Nanobody designs against an Ada DNA repair metal-binding domain

The surface this nanobody covers is made of loops, chiefly the stretch at the target's C-terminal end, where hydrophobic and aromatic side chains give way to a charged tail. The target is an Ada DNA repair metal-binding domain-containing protein from Thermodesulfobacteriota, possibly just one domain of it. All structures and binding outcomes here are computed predictions, and none comes from an assay.

Target sequence: MQPRRNYPTRYLGDANPNRKRHVHDLANEKPSCAIHAIEWAHNAVTFGTKEEAYAAGYTPCVFCMPYERGAD

Starting nanobody: EVQLVESGGGLVQTGDSLRLSCAASGSTSGISIMAWFRQAPGKQRELVARVFSDGSTRYADFAKVRFTISRDTAKQTVYLQMSSLRPEDTAVYYCAVFAKDDPYWGQGTQVTVSS

Predicted structure:
């Protein structure tokens, strides 16, 4: 069992300039999301809704948001 | 619990075709998405294609022209037809299913495309 994250919002974006910017659903986090790497790199940004993340140019992560048609 | 068994990988030449299969067994009635991923050495695992329970499909950009995903719902088997294979398609190909919120993974099948 993975430890729960302690963020004020459900959605976490990876602002890494060298990779595709994914948004993750922390209520459904998977090991493949590699949230620890996002945190270690200080790239975490938060969103209250997935729609806010999409408007900011983030793409749903297929591992924790597999039902989103645009996920990759 | 879902168990996945991939098959169909191997060593082929540039331009060849290959069909991968993945059979799901166990508690399969909750499967809503069946998918193929691939992982080349030193790269992150990447989505190739998904097929949804309504039969619709989605493809990564690199796969749209050359690869076709399909599903036999009676057998709970997903296929990946790969054509016009290139050396850059060399990877371990993984089958995945999503049942509710939990992904299940196969152990992978190696595809190697020689020039």
């Amino acid at each position: 069992m993975q430890p729960r994250r302690n963020y004020p919002t459900r959605y976490l974006g990876d602002a890494n300039p060298n990779r595709k910017r994914h948004v993750h659903d922390l209520a459904n986090e998977k090991p493949s999301c590699a949230i620890h790497a996002i945190e270690w790199a200080h790239n975490a940004v938060t969103f209250g809704t997935k729609e806010e993340a999409y408007a900011a140019g983030y793409t749903p992560c297929v591992f924790c948001m597999p039902y989103e048609r645009g996920a990759d | 619990e879902v168990q996945l068994v991939e098959s169909g990988g191997g060593l082929v030449q540039t331009g060849d075709s290959l069909r991968l299969s993945c059979a799901a067994s166990g508690s399969t009635s909750g499967i809503s998405i069946m998918a193929w991923f691939r992982q080349a050495p030193g790269k992150q695992r990447e989505l190739v294609a998904r097929v949804f329970s309504d039969g619709s499909t989605r493809y990564a950009d690199f796969a749209k022209v050359r690869f076709t995903i399909s599903r036999d719902t009676a057998k709970q088997t997903v296929y990946l037809q790969m054509s016009s294979l290139r050396p850059e398609d060399t990877a371990v190909y993984y089958c995945a299913v999503f049942a509710k919120d939990d992904p299940y993974w196969g152990q992978g099948t190696q595809v190697t495309v020689s020039s």

Numbering is sequential along each chain and follows no antibody scheme. In the starting model, the binder's CDR1 meets target P66 and Y67, CDR2 surrounds target R69 and the nearby backbone, and CDR3 reaches target N28, K30, P66 and Y67. Framework residues cover target V62 and F63. Each design edits the current lead, initially this starting nanobody, and is compared with it. Edits always refer to the binder.

If I33L is made in CDR1, binding is predicted to stay about the same. Leucine rests against target P66 and Y67 just as isoleucine does, while binder F52 trades its contact with target R69 for one with Y67. Either hydrophobic shape seems acceptable in this setting, and the edit is not kept.

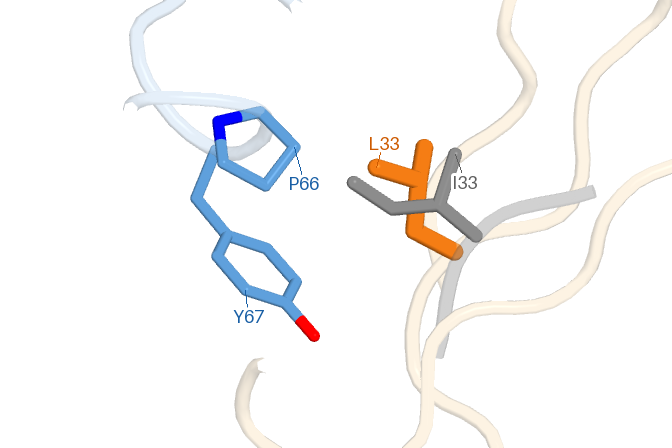
I33L is shown beside target P66 and Y67, with the old side chain gray, the new one orange and target residues blue. These views use one predicted model apiece and draw its polar contacts as dashes; some don't hold up in repeat predictions, and the text doesn't count them.

The predicted consequence of F52W, in CDR2, is weaker binding. The phenylalanine lies against target R69, and the tryptophan version has no dependable modelled placement. Both rings can pair with arginine in principle, so the larger one may simply fit poorly. F52 stays.

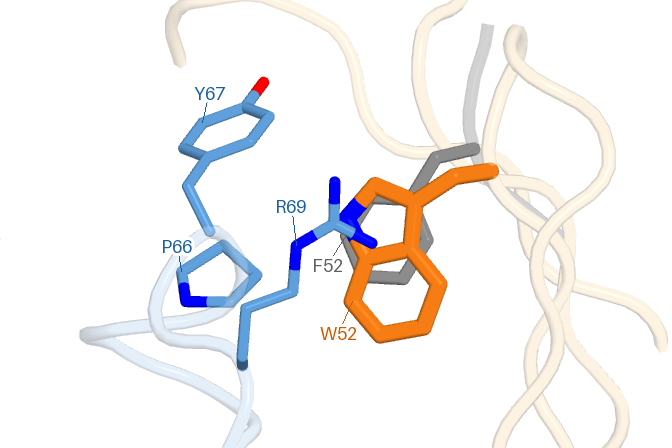
F52W is shown with target P66, Y67 and R69.

With R50Y+D101N in place, the binder is predicted to bind worse. Binder R50, in CDR2, hydrogen-bonds to the backbone of target P66, E68, R69 and A71, a network that one tyrosine hydroxyl is unlikely to reproduce. Binder D101, in CDR3, touches target N28 and makes a backbone hydrogen bond to K30. The new contacts are uncertain, neither edit can be blamed alone, and both are dropped.

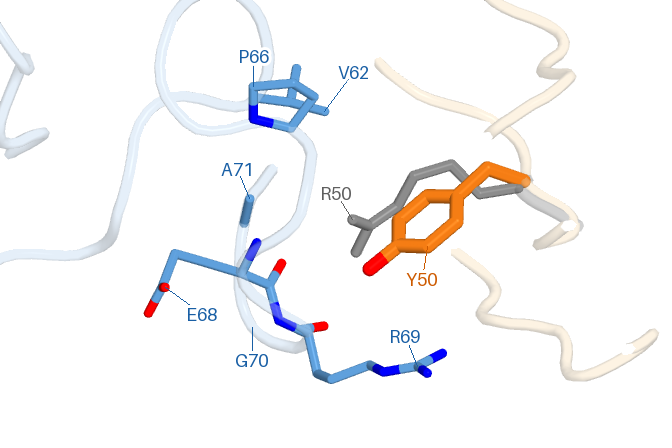
R50Y is overlaid on the current lead's structure near target V62, P66 and E68 to A71.

Following S56G+F98Y, the binder is expected to hold the target more tightly. In CDR2, glycine gives up the serine's hydrogen bond to target R69 and only grazes that residue. In CDR3, tyrosine keeps the phenylalanine's contact with target P66 and adds Y67, although binder I33 loses touch with P66. Broader ring contact could explain the gain, but the edits are not tested separately. This design becomes the current lead.

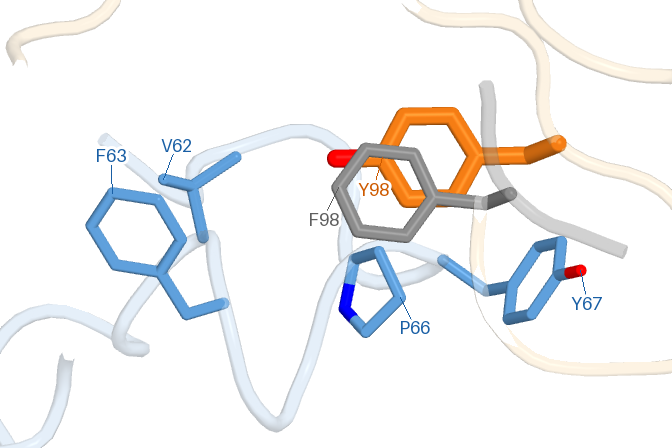
F98Y is shown with target V62, F63, P66 and Y67.

Y98Q appears, in the prediction, to hurt binding badly. Binder Y98 lies against target P66 and Y67, and with glutamine the complex cannot be modelled reliably. Aromatic faces pair well with proline rings, and a flexible amide is probably a poor substitute. The tyrosine is retained.

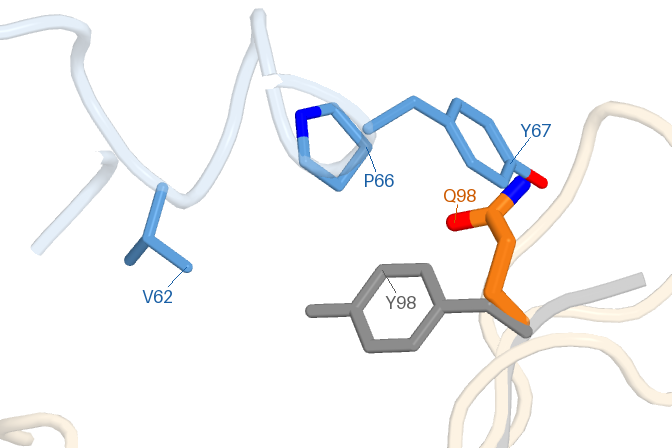
Y98Q is overlaid on the current lead's structure beside target V62, P66 and Y67.

Given F52Y+R58Y, predicted binding drops steeply. Both CDR2 residues lie against target R69 in the current lead, and binder R58 also hydrogen-bonds to its backbone. The double tyrosine variant has no trustworthy placement. An added hydroxyl at 52 or the loss of arginine's reach at 58 could be responsible, and neither edit is kept.

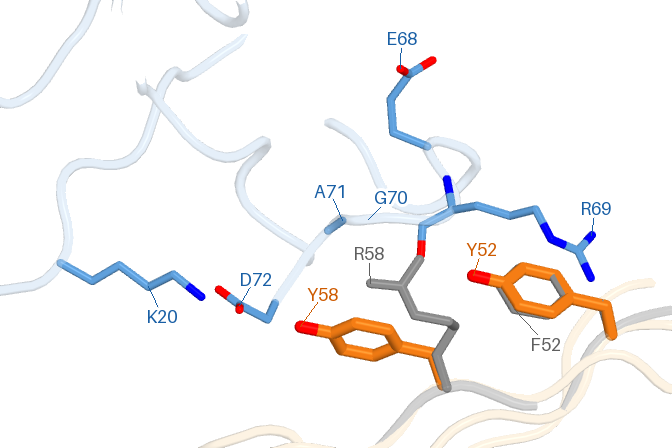
F52Y+R58Y is overlaid on the current lead's structure near target K20 and E68 to D72.

If Y98D is made, binding is expected to be severely compromised. The ring that meets target P66 and Y67 becomes a short carboxylate, which is costly to bury, and the model finds no convincing fit. Since neutral glutamine also fares badly, the missing ring is a likelier common cause than charge. Y98 stays.

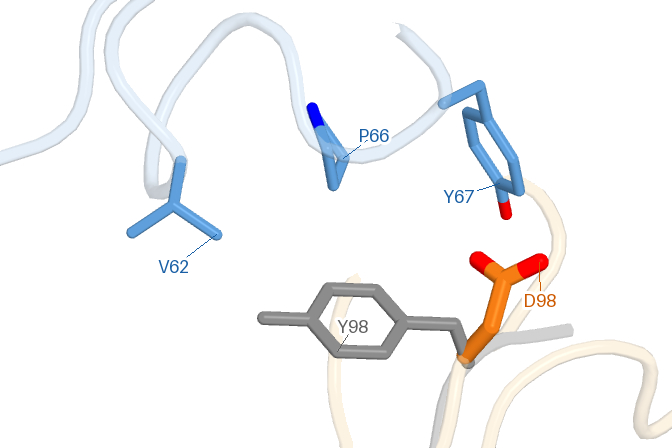
Y98D is overlaid on the current lead's structure beside target V62, P66 and Y67.

For D54L+A99L, the computed consequence is much weaker binding. Binder D54, in CDR2, forms a salt bridge with target R69 that leucine cannot make. Binder A99, in CDR3, hydrogen-bonds through its backbone to target Y67, and a bulkier side chain might displace it. With no reliable complex to inspect, either explanation remains possible, and the pair is set aside.

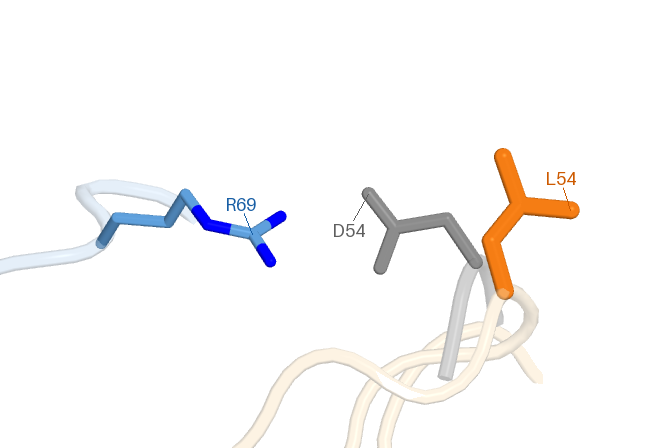
D54L is overlaid on the current lead's structure next to target R69.

Carrying S32A+I33V, the binder is expected to bind less well. In the current lead, binder S32 only brushes target Y67, while I33 sits against it. These CDR1 edits remove a hydroxyl and shorten a hydrophobic side chain, which may leave Y67 less covered, though the new arrangement is uncertain. They are not carried forward.

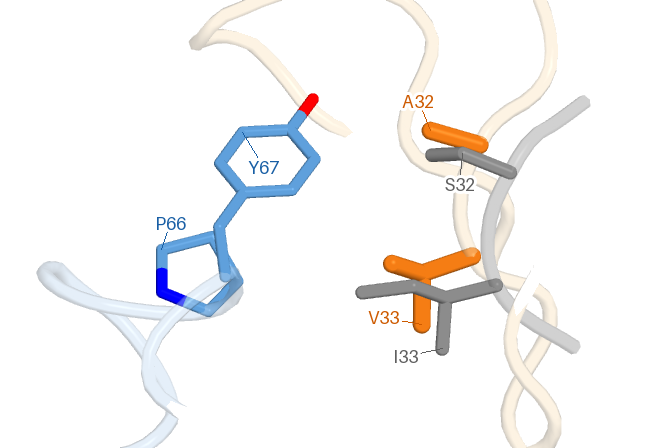
S32A+I33V is shown with target P66 and Y67.

After S32K+D101L, the binder is predicted to bind more tightly. Both original residues make only glancing contact with target Y67 in the current lead. Lysine now lies against Y67, as its long aliphatic stem allows, and leucine settles against target N28. Longer side chains seem to cover this part of the site better, but the credit belongs to the pair. This design is now the current lead.

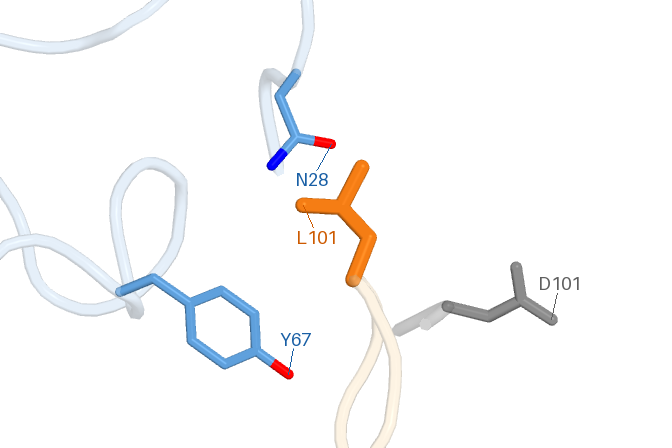
D101L is shown with target N28 and Y67.

F52K+K100S looks very damaging to computed binding. Lysine at 52 replaces the ring beside target R69 with a like charge. Binder K100, in CDR3, hydrogen-bonds to target Y67 through its backbone, which serine could in principle also do. That points suspicion toward 52, although the variant's contacts cannot be established. Both edits are discarded.

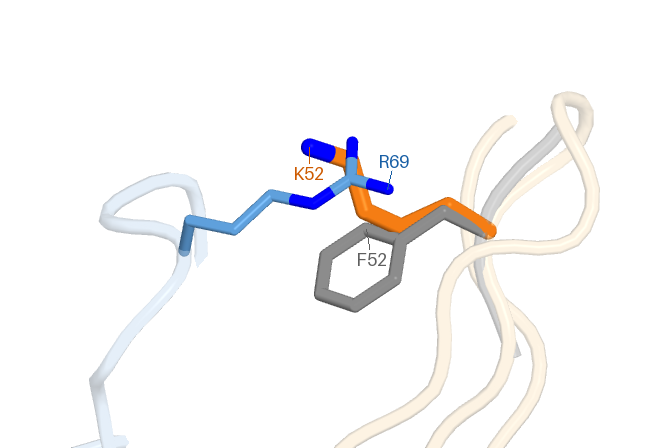
F52K is overlaid on the current lead's structure next to target R69.

With K100G, modelled binding stays roughly level. Glycine keeps the backbone hydrogen bond to target Y67, so the lysine side chain appears to contribute little. This also suggests that losing it is not the main trouble in the previous design. The current lead keeps K100.

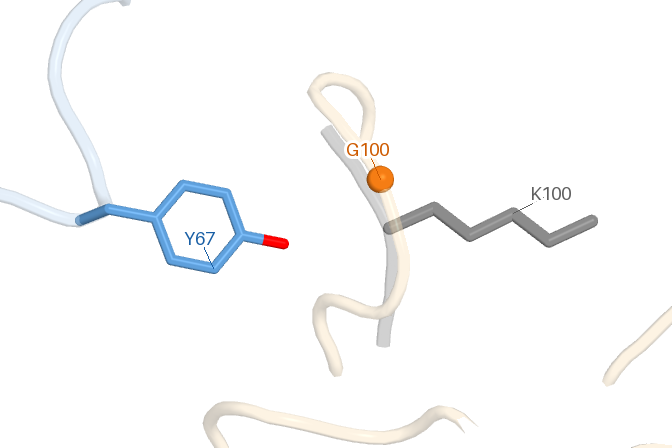
K100G is shown with target Y67.

Making F52L is predicted to impair binding greatly. Leucine preserves the hydrophobic character of the residue against target R69, yet no credible bound arrangement emerges. Taken with the tryptophan result, this single edit suggests that the site needs a flat ring of about phenylalanine's size. F52 remains.

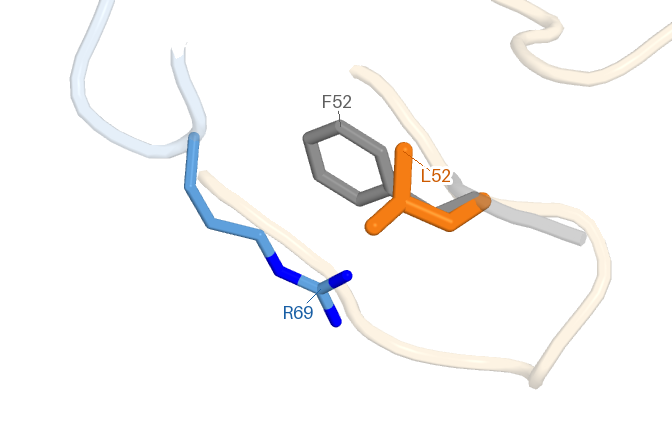
F52L is overlaid on the current lead's structure next to target R69.

The expected consequence of R50E+L101I is a large loss of binding. Binder R50 touches target V62 as well as bonding to the backbone of P66, E68, R69 and A71. Glutamate cannot donate those hydrogen bonds and would probably repel backbone carbonyls. Isoleucine may also reshape the contact with target N28, and the model is too uncertain to separate the effects. Neither edit is adopted.

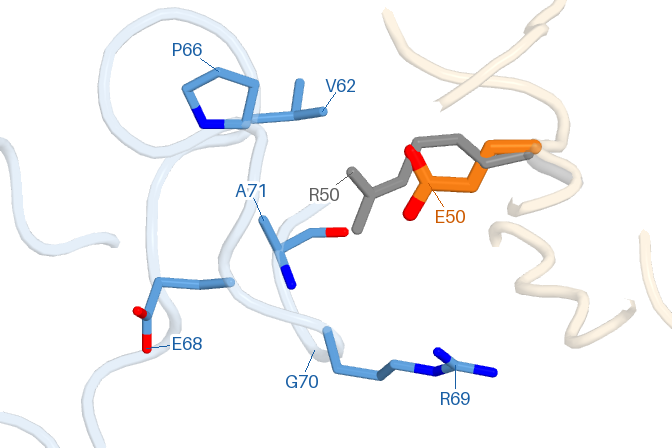
R50E is overlaid on the current lead's structure near target V62, P66 and E68 to A71.

With R50N+R58G in place, the binder is predicted to bind far worse. Both CDR2 arginines hydrogen-bond to the target's backbone around R69. Asparagine can donate hydrogen bonds but is much shorter, and glycine has no side chain, so the tail likely loses support from both positions. The variant cannot be placed with confidence, and the arginines stay.

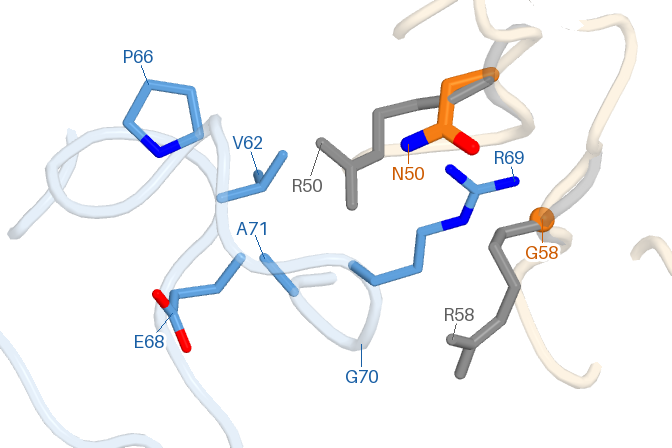
R50N+R58G is overlaid on the current lead's structure near target V62, P66 and E68 to A71.

Following D54S+R58F, the binder is predicted to hold the target much less tightly. Serine lacks the charge for the salt bridge to target R69, and a phenylalanine ring cannot supply the hydrogen bond to its backbone. No dependable complex results, perhaps because two polar links to one residue go together. The current lead is unchanged.

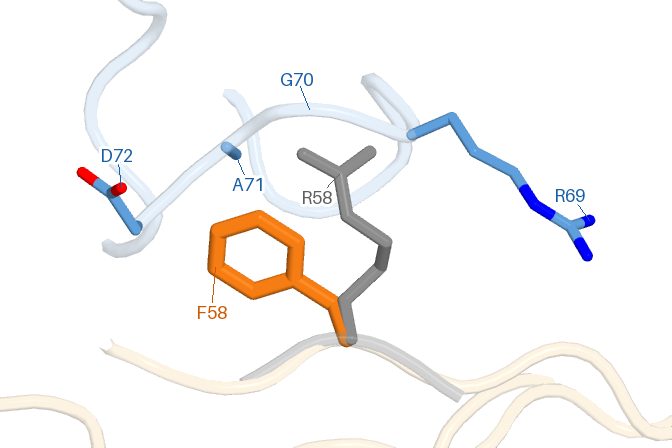
R58F is overlaid on the current lead's structure near target R69, G70, A71 and D72.

F52D+L101F seems, by computation, to harm binding severely. Aspartate might be expected to attract target R69, but it removes the ring that lies against it, while phenylalanine adds bulk beside target N28. The new contacts are unresolved. The loss fits the other replacements of binder F52 and says little about position 101 alone. Both edits are left behind.

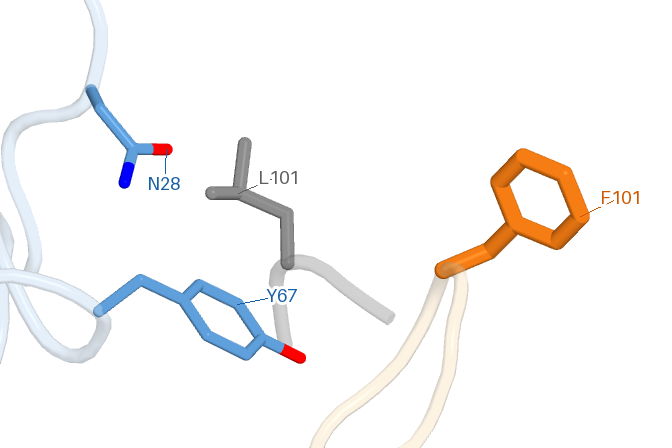
L101F is overlaid on the current lead's structure beside target N28 and Y67.

Given I33L, now on a lead carrying S32K+S56G+F98Y+D101L, predicted binding rises. Isoleucine in this background touches only target Y67, whereas leucine reaches P66 too. Binder F52 gains contact with Y67 and binder L101 with both P66 and Y67, while framework L47 loses target D72. The same edit makes little difference in the starting nanobody, where isoleucine already reaches P66, so its value apparently depends on the other edits. It joins the current lead.

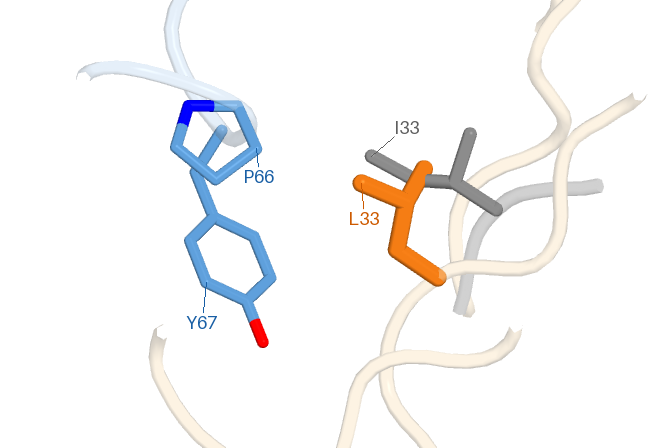
I33L is shown with target P66 and Y67.

If L101M is made, binding is expected to remain about where it is. Methionine meets target N28, P66 and Y67, as leucine does, which suggests that either medium-sized hydrophobic side chain can serve here. L101 is kept.

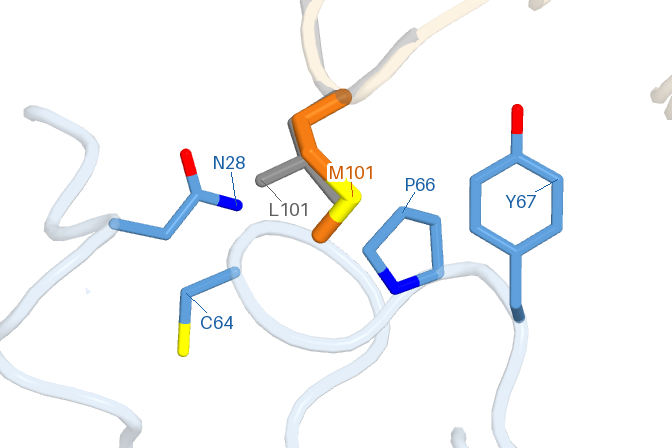
L101M is shown with target N28, C64, P66 and Y67.

The best design overall carries S32K+I33L+S56G+F98Y+D101L. It is predicted to bind far better than the starting nanobody, with moderate confidence in the modelled interface.

Final nanobody: EVQLVESGGGLVQTGDSLRLSCAASGSTSGIKLMAWFRQAPGKQRELVARVFSDGGTRYADFAKVRFTISRDTAKQTVYLQMSSLRPEDTAVYYCAVYAKLDPYWGQGTQVTVSS

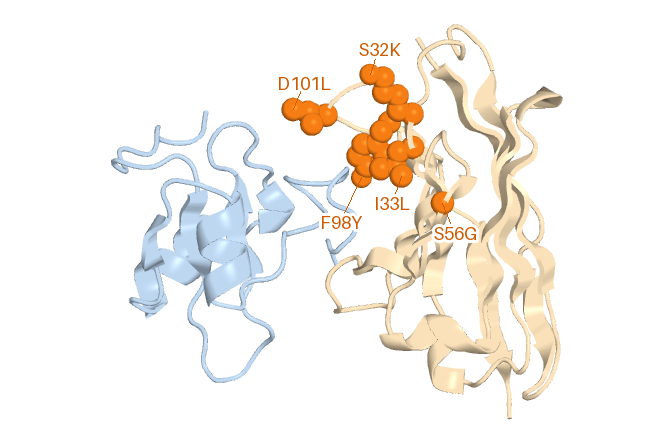
The final complex is shown with the target pale blue, the binder pale orange and the side chains that differ from the start as orange spheres.

The predictions favor a binder that encloses the rings of target P66 and Y67. That means an aromatic residue at binder position 98, leucine at 33 in the final background, and leucine or methionine at 101, with the lysine at 32 also lying against Y67. Non-aromatic polar replacements at 98 are to be avoided. Position 100 contributes through its backbone and tolerates glycine. Binder F37 and L47 over target V62, F37 against F63, and the final model's salt bridge from binder D102 to target K30 complete this side of the site, though no edit tests them.

Along the target's tail, the predictions favor phenylalanine at binder position 52 against R69, arginine at 50 and 58 to hydrogen-bond to the backbone, and aspartate at 54 for the salt bridge. The evidence is firmest at 52, where both a larger ring and an aliphatic side chain lower predicted binding on their own. Positions 50, 54 and 58 are only ever changed alongside another edit, but every such design fares worse, so their charged side chains are best left in place.